Scientist: A lone phenylalanine stands out at this helical site on prefoldin subunit beta, from Candidatus Verstraetearchaeota.

The target sequence is: MSEQIPPQIQNQLVRFQEQQEQYKALLLRKQQFEVEAREVEKALQECTNLPDDAVIYKSVGMLLFRSEKAKVVAELTEKKEELELRIKTIEKQEQRLKQQLEELRKIIMEQVGMSGAGPASGS

The starting design, a two-helix minibinder of 81 residues, is: SYMEELEAEKRAVERMIRFVEALARSHIRSIEAVIRRYRESGLMTEEEFRRMHSALVQALADTLEILAALIRWYRSVLRRM

Computed backbone of the complex, before any changes:
């Protein structure tokens, strides 16, 4: 009589799609942090080439503030370490989502196979 | 009549097959657009791009495997009708 997909499979397909979107969003967010980390690393390399007594100006909004090499290097180093930690955190979330997606894929494939497979018994 | 109802049910299943095929093409276009946007941005290193490309292609492949299984299921329904 009815030849429609069982509602349970439909629900799992929706969940799979939602988790895929979350996975793609994590990839985008990780890329944003990677860009920022490269900018910080470049600034660090430029700073290390300066004399120890160099004056450095920081841009904060519309204003420039005077600072010194040692202080700027310390701040950039701390920022670099923070970004590396955030990237590692995203990578852990990425791995968890990959595992959840694989598990959900297996469930859906099994449910589809049960719906369209031959006899459940009596071969 | 019974034959008219059966033909309507067959056409409904055929429409579902076409819908799933269209969904697969939509996913392909979506992933291609994301990849193109990142390549054109110029913000990624080659290694970062390769990692993101591989992840997106694998995600697409997993989706297409599911959709192909659904198409096979709908085709088996047609054969039994």

How do they meet?

Colleague: Mainly through the binder's second helix, whose Ile66 lies against that phenylalanine, target Phe16. All structures and outcomes here come from computation, not from an assay. Each trial modifies the running best, and its substitutions carry forward only if they improve on it.

Scientist: What happens with binder Arg37 to Val in the first helix and Met44 to Glu in the loop?

Colleague: The pair is predicted to destabilize the complex strongly. Val37 picks up a contact with target Gln31, but Glu44 loses the one methionine has there, and the binder shifts. Both substitutions make the binder more negative, and their effects cannot be separated.

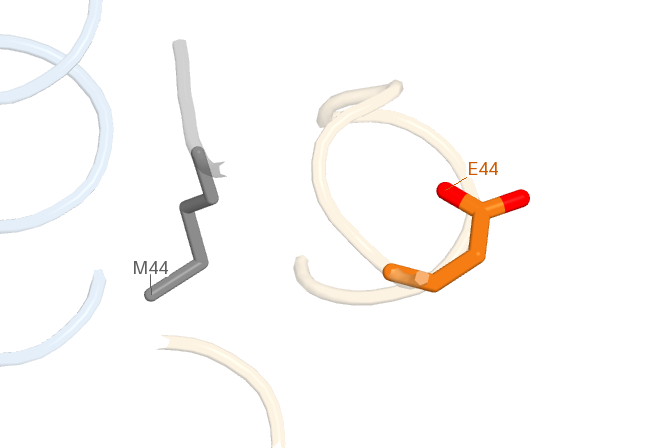
Binder Met44 to Glu, with the old binder overlaid on the new pose, the old side chain gray and the new orange; target residues, blue in close-ups, are too distant to appear here. Throughout, dashed lines are the polar contacts of just the one model drawn; the text goes by what most predictions agree on, which may be fewer bonds.

Scientist: And Met44 to Tyr, with Tyr74 to Trp in the second helix?

Colleague: The modelled interface deteriorates sharply. Tyr44 keeps target Gln31 and reaches Val35, while Trp74 rests on target Ile5 as the tyrosine does. The larger rings may be awkward to accommodate, but the contacts do not explain the loss.

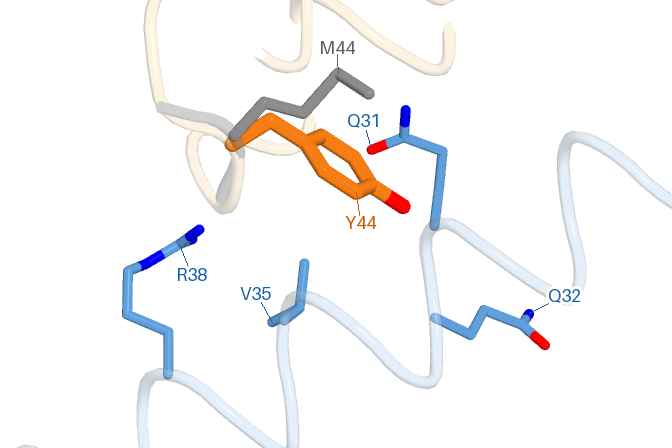
Binder Met44 to Tyr, beside target Gln31, Gln32, Val35 and Arg38.

Scientist: What about Thr45 to Trp, in the binder's loop?

Colleague: A large destabilization is predicted. Either side chain lies against target Arg38, but with tryptophan the backbone of binder Leu43 loses its hydrogen bond to that arginine. The salt bridge from binder Arg51 to target Glu34 also disappears, suggesting that the bulky ring disturbs nearby polar pairings.

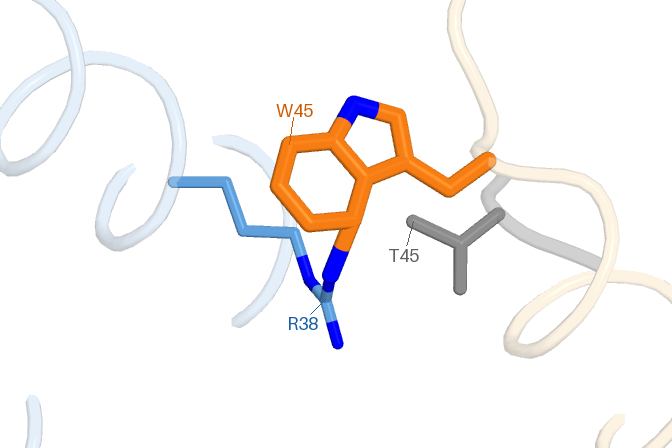
Binder Thr45 to Trp, with target Arg38.

Scientist: How does Leu70 to Trp fare, in the second helix?

Colleague: The modelled interface deteriorates. Leucine touches target Leu13 and Val112; tryptophan keeps these and extends to Ile5, Ile9 and Gln10. Farther along, binder Leu56 loses target Leu27, although polar contacts form elsewhere. Perhaps the ring changes how the helix sits, so a wider footprint need not mean a better fit.

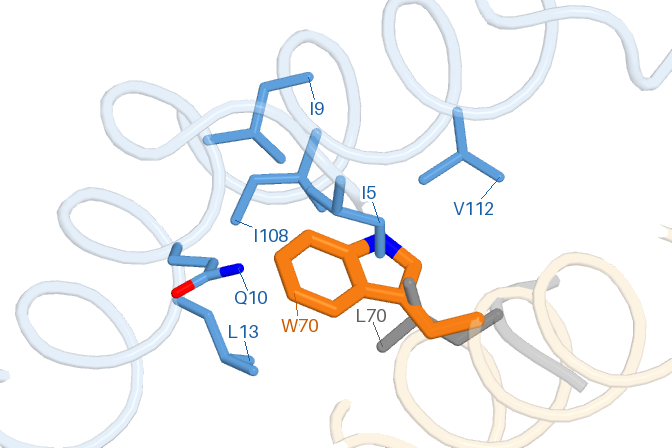
Binder Leu70 to Trp, among target Ile5, Ile9, Gln10, Leu13, Ile108 and Val112.

Scientist: On the same helix, what of Leu56 to Met with Arg80 to Glu?

Colleague: Together they are predicted to destabilize the complex. Met56 retains leucine's contacts with target Lys24 and Leu27 and adds Leu28. Arg80 only grazes target Gly116, and Glu80 has no lasting partner. Methionine's flexibility or the charge reversal could be responsible.

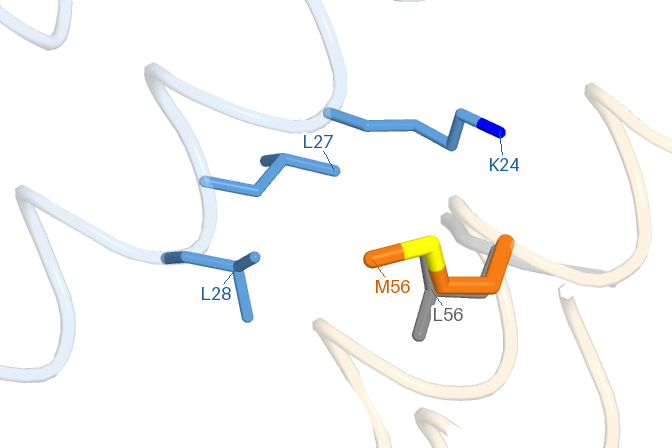
Binder Leu56 to Met, facing target Lys24, Leu27 and Leu28.

Scientist: What does Met44 to Gln do by itself?

Colleague: The modelled interface is essentially unchanged. Glutamine gives up target Gln31 and brushes Arg38, while packing around target Leu27 and Leu28 rearranges. Methionine therefore seems dispensable in this loop, and the starting design remains the running best.

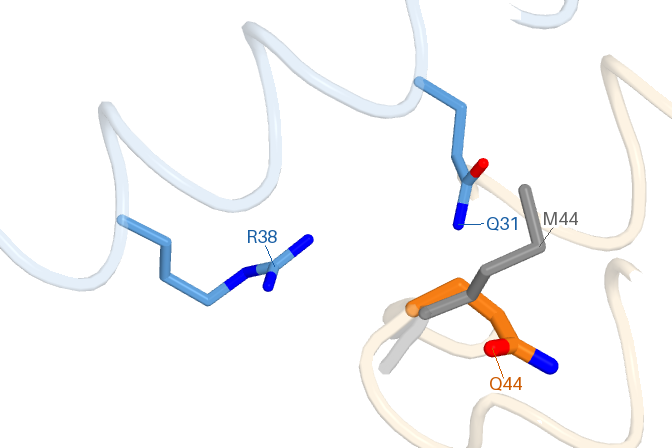
Binder Met44 to Gln, near target Gln31 and Arg38.

Scientist: Take Glu48 to Gln and Leu70 to Arg, both in the second helix.

Colleague: They are predicted to destabilize the complex severely. The binder cannot be placed reliably, so its new contacts are unknown. Glutamine lacks the charge that pairs Glu48 with target Arg38, and arginine brings charge to where Leu70 meets the hydrophobic target Leu13 and Val112. Either could be costly.

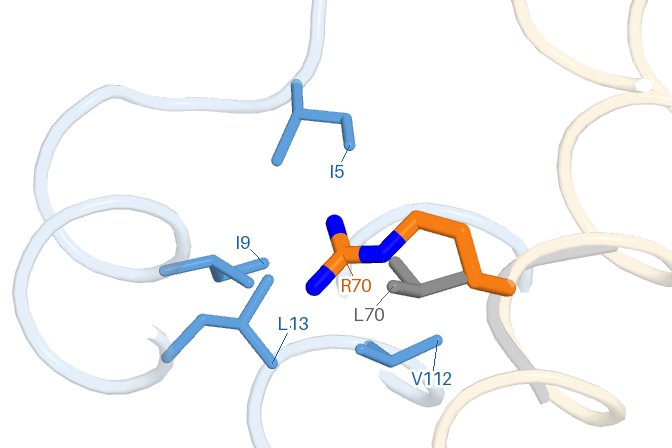
Binder Leu70 to Arg, overlaid on the earlier pose, with target Ile5, Ile9, Leu13 and Val112.

Scientist: And Glu48 to Tyr with Leu70 to Trp?

Colleague: The modelled interface deteriorates greatly, leaving no trustworthy arrangement to inspect. Trp70 alone does less harm, which implicates Tyr48, at least in this combination. Losing the salt bridge to target Arg38 is a plausible reason.

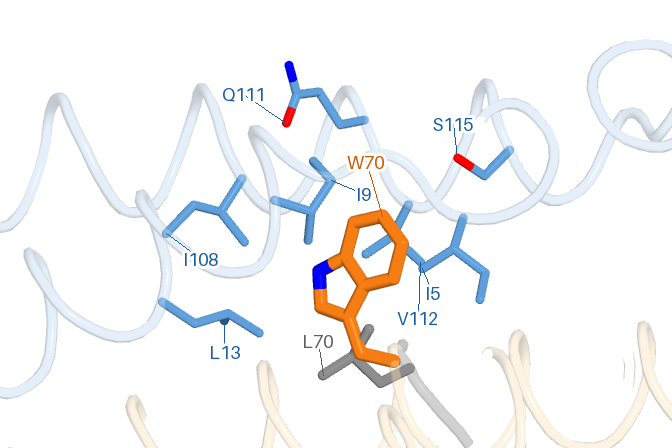
Binder Leu70 to Trp, with target residues including Ile5, Ile9, Leu13, Ile108 and Val112.

Scientist: What comes of Leu56 to Phe?

Colleague: It is predicted to stabilize the complex, and this design becomes the running best. Phe56 keeps target Lys24 and Leu27 and adds Leu28. The leucines and the lysine's hydrocarbon stem offer a nonpolar surface that may suit a rigid ring. Methionine reaches the same residues, but its accompanying substitution prevents a clean comparison.

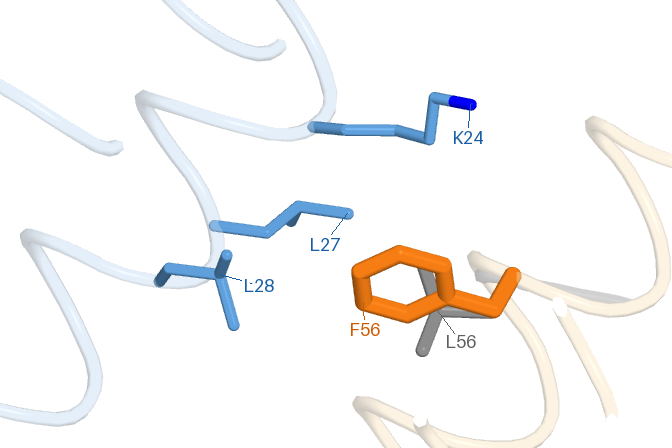
Binder Leu56 to Phe, facing target Lys24, Leu27 and Leu28.

Scientist: With Phe56 in place, what about Ala69 to Asn and Leu70 to Ile?

Colleague: The modelled interface deteriorates markedly. Asn69 stays against target Met109, while Ile70 settles on target Ile5 in place of leucine's light touches on Ile5, Leu13 and Val112. Binder Tyr74 gains a hydrogen bond to the Ile5 backbone. Both new residues favor helices less than those they replace, which may outweigh that gain.

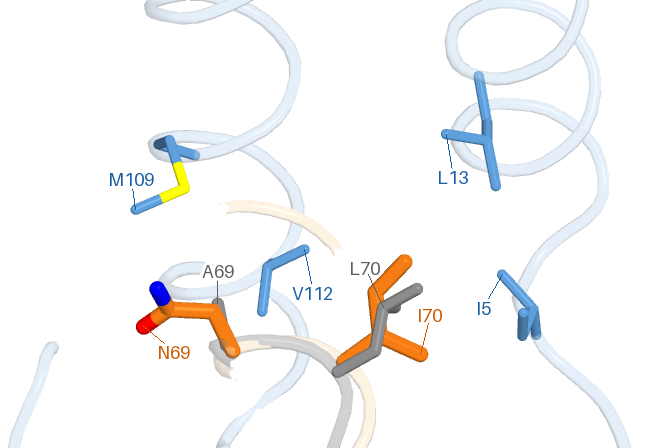
Binder Leu70 to Ile and Ala69 to Asn, with target Ile5, Leu13, Met109 and Val112.

Scientist: How about Glu48 to Arg together with Phe56 to Tyr?

Colleague: Strong destabilization is predicted, and the binder's placement becomes uncertain. Glu48 bridges to target Arg38 and, in the running best, hydrogen bonds to Gln31; arginine could repel Arg38 instead. Tyrosine might push a hydroxyl against target Leu27 and Leu28. Neither effect is isolated.

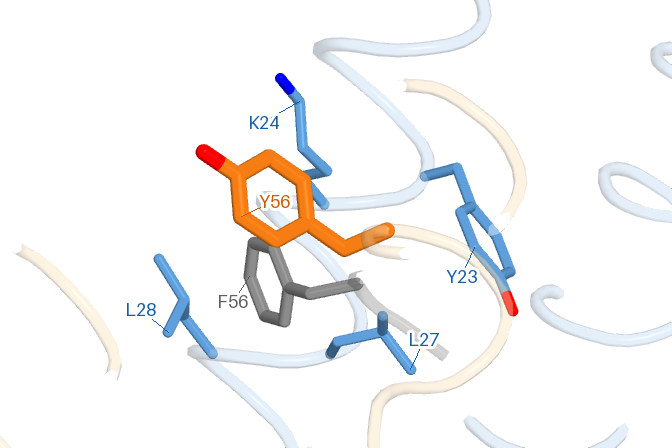
Binder Phe56 to Tyr, overlaid on the earlier pose, with target Tyr23, Lys24, Leu27 and Leu28.

Scientist: What follows from Glu65 to Gln, in the second helix?

Colleague: Predicted stability holds about level, so the substitution is not kept. The salt bridge to target Arg105 becomes a hydrogen bond, and contact with target Met109 persists. A neutral polar partner apparently serves that arginine about as well.

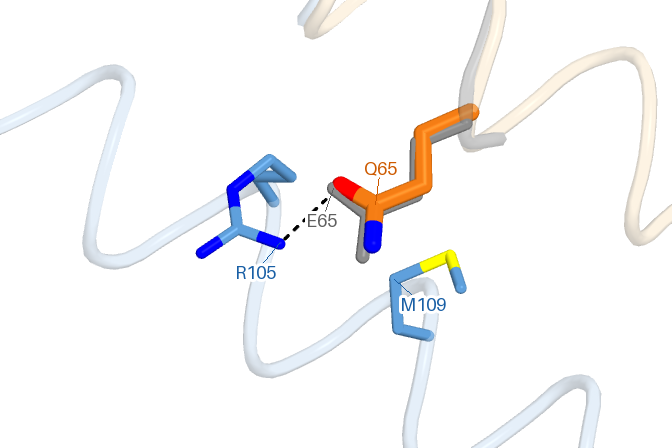
Binder Glu65 to Gln, beside target Arg105 and Met109.

Scientist: And Leu70 to His?

Colleague: This is predicted to destabilize the complex. Histidine lies against target Ile9 and Val112, replacing leucine's glancing contacts. Binder Leu67 gains target Leu13, but binder Trp73 loses its hydrogen bond to the backbone of target Ser115. A polar ring may be poorly matched to this hydrophobic patch.

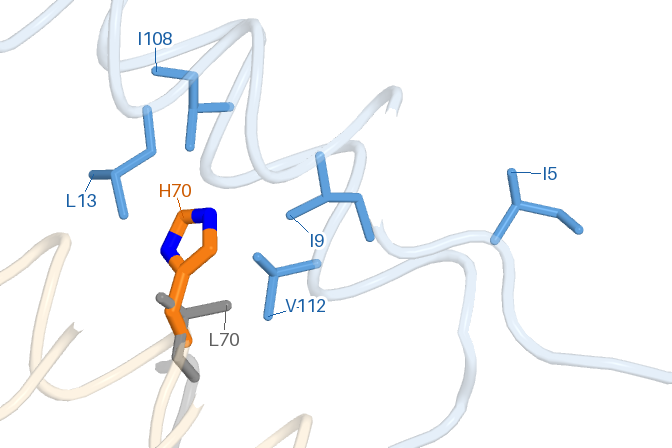
Binder Leu70 to His, among target Ile5, Ile9, Leu13, Ile108 and Val112.

Scientist: In the first helix, what does Phe19 to Met do?

Colleague: It makes little difference to the modelled interface. Neither side chain has a persistent contact with the target, which probably explains why the hydrophobic swap is tolerated.

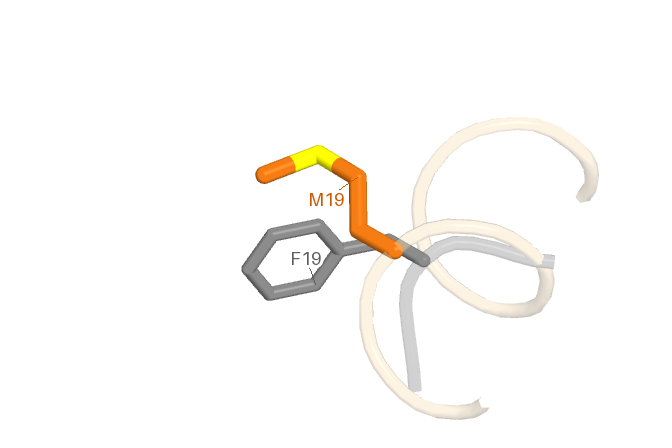
Binder Phe19 to Met, with no target residue near enough to show.

Scientist: What about His27 to Asn, on that same helix?

Colleague: The complex is predicted to be about as stable as before. Asparagine, like histidine, finds no steady partner on the target. The running best still differs from the start only by Phe56.

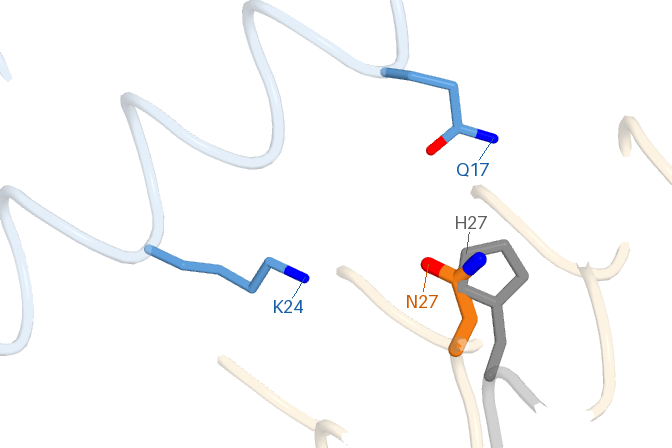
Binder His27 to Asn, with target Gln17 and Lys24.

Scientist: Suppose we combine Phe56 to Thr and Ile66 to Thr.

Colleague: The modelled interface deteriorates steeply, and no dependable pose emerges. Phe56 covers target Lys24, Leu27 and Leu28, while Ile66 meets target Phe16, Arg105 and Ile108. Threonine is smaller, more polar and less suited to helices, so it may weaken both patches at once.

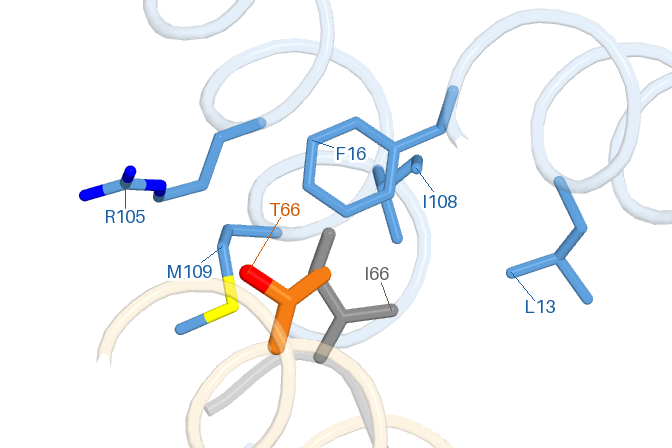
Binder Ile66 to Thr, with target Leu13, Phe16, Arg105, Ile108 and Met109.

Scientist: And Phe56 to Ser with Glu65 to Gln?

Colleague: The modelled interface improves, and both substitutions enter the running best. The binder moves: Ser56 has no regular target contact, and Gln65 leaves target Arg105 and Met109 to skim Gln20. Binder Thr63 loses its hydrogen bond to Gln20 as well. Since Gln65 alone changes little, Ser56 seems to matter, though it may need Gln65 alongside. These lost contacts do not explain the gain; possibly removing the ring lets the helices settle differently.

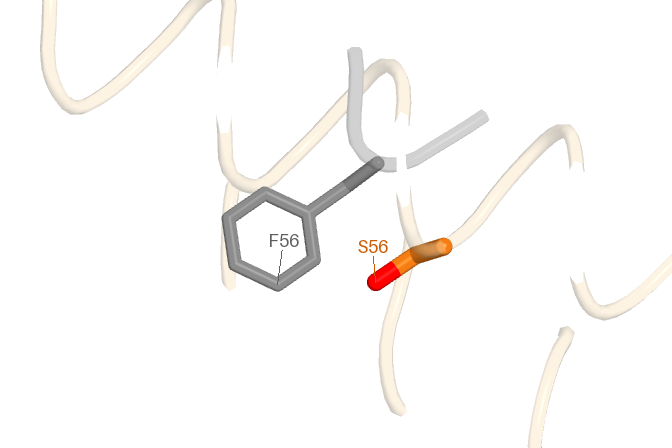
Binder Phe56 to Ser, with the old binder overlaid on the new pose and no target residue near enough to show.

Scientist: From there, what about Ile31 to Glu in the first helix and Ser41 to Ala in the loop?

Colleague: They are predicted to destabilize the complex greatly. Glu31 trades a faint contact with target Leu27 for a salt bridge to Lys24, position 41 loses its backbone hydrogen bond to target Arg38, and the binder moves again. Alanine has the same backbone groups as serine, so that loss probably reflects repositioning. Neither substitution can be singled out.

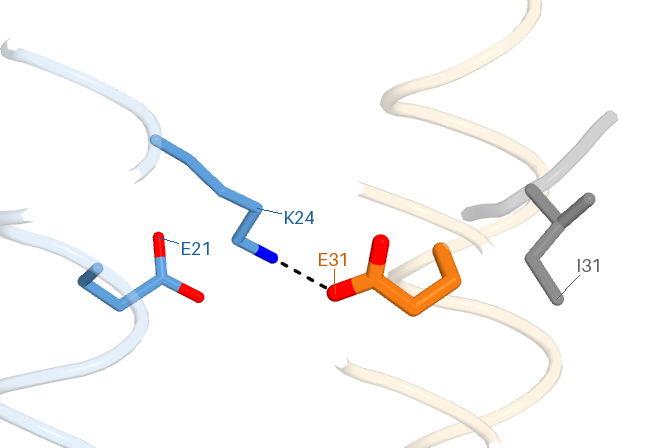
Binder Ile31 to Glu, with the old binder overlaid on the new pose, near target Glu21 and Lys24.

Scientist: Which design is best overall?

Colleague: The one carrying Leu56 to Ser and Glu65 to Gln relative to the start. Its modelled interface is far better than the original and is predicted with confidence.

Its sequence is: SYMEELEAEKRAVERMIRFVEALARSHIRSIEAVIRRYRESGLMTEEEFRRMHSASVQALADTLQILAALIRWYRSVLRRM

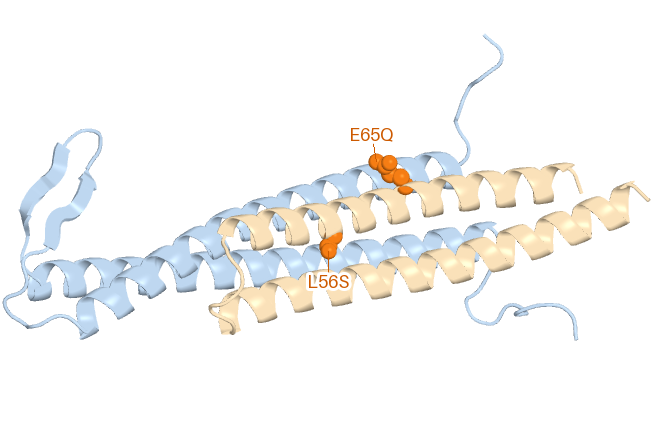
The whole final complex, with the target pale blue, the binder pale orange, and the substituted side chains, Ser56 and Gln65, as orange spheres.

Scientist: So what does this target want from a binder?

Colleague: The predictions favor a pose that uses both helices, with neither substituted residue carrying the interface. Hydrophobic side chains run along the target: binder Val57 meets target Lys24, Leu27 and Leu28, binder Leu60 meets Tyr23, and binder Leu64 meets Phe16 and Gln20. Binder Ile71 covers target Leu13, Ile108 and Met109. Aromatic rings flank this strip, with binder Phe49 by target Val35 and binder Tyr74 by target Val112 and Met114.

Around it, the predictions favor complementary polar groups. Binder Glu21 pairs with target Arg105, and binder Arg39 with target Glu34 and Glu91. Hydrogen bonds join binder His53 and Ser54 to target Gln31, binder Gln58 to target Lys24, and the binder's Ser41 backbone to target Arg38. Most of these positions are never varied, so their preferences are inferred from the structure.

Scientist: And what should a designer avoid?

Colleague: In the earlier pose, the predictions disfavor tryptophan at binder position 45, tryptophan or histidine at 70, and every tested pair that replaces Glu48, though those lessons may not transfer after the shift. In the final pose, they favor keeping small Ser56 with neutral Gln65, and retaining Ile31 and Ser41 over the Glu31 and Ala41 pair, despite the salt bridge it brings.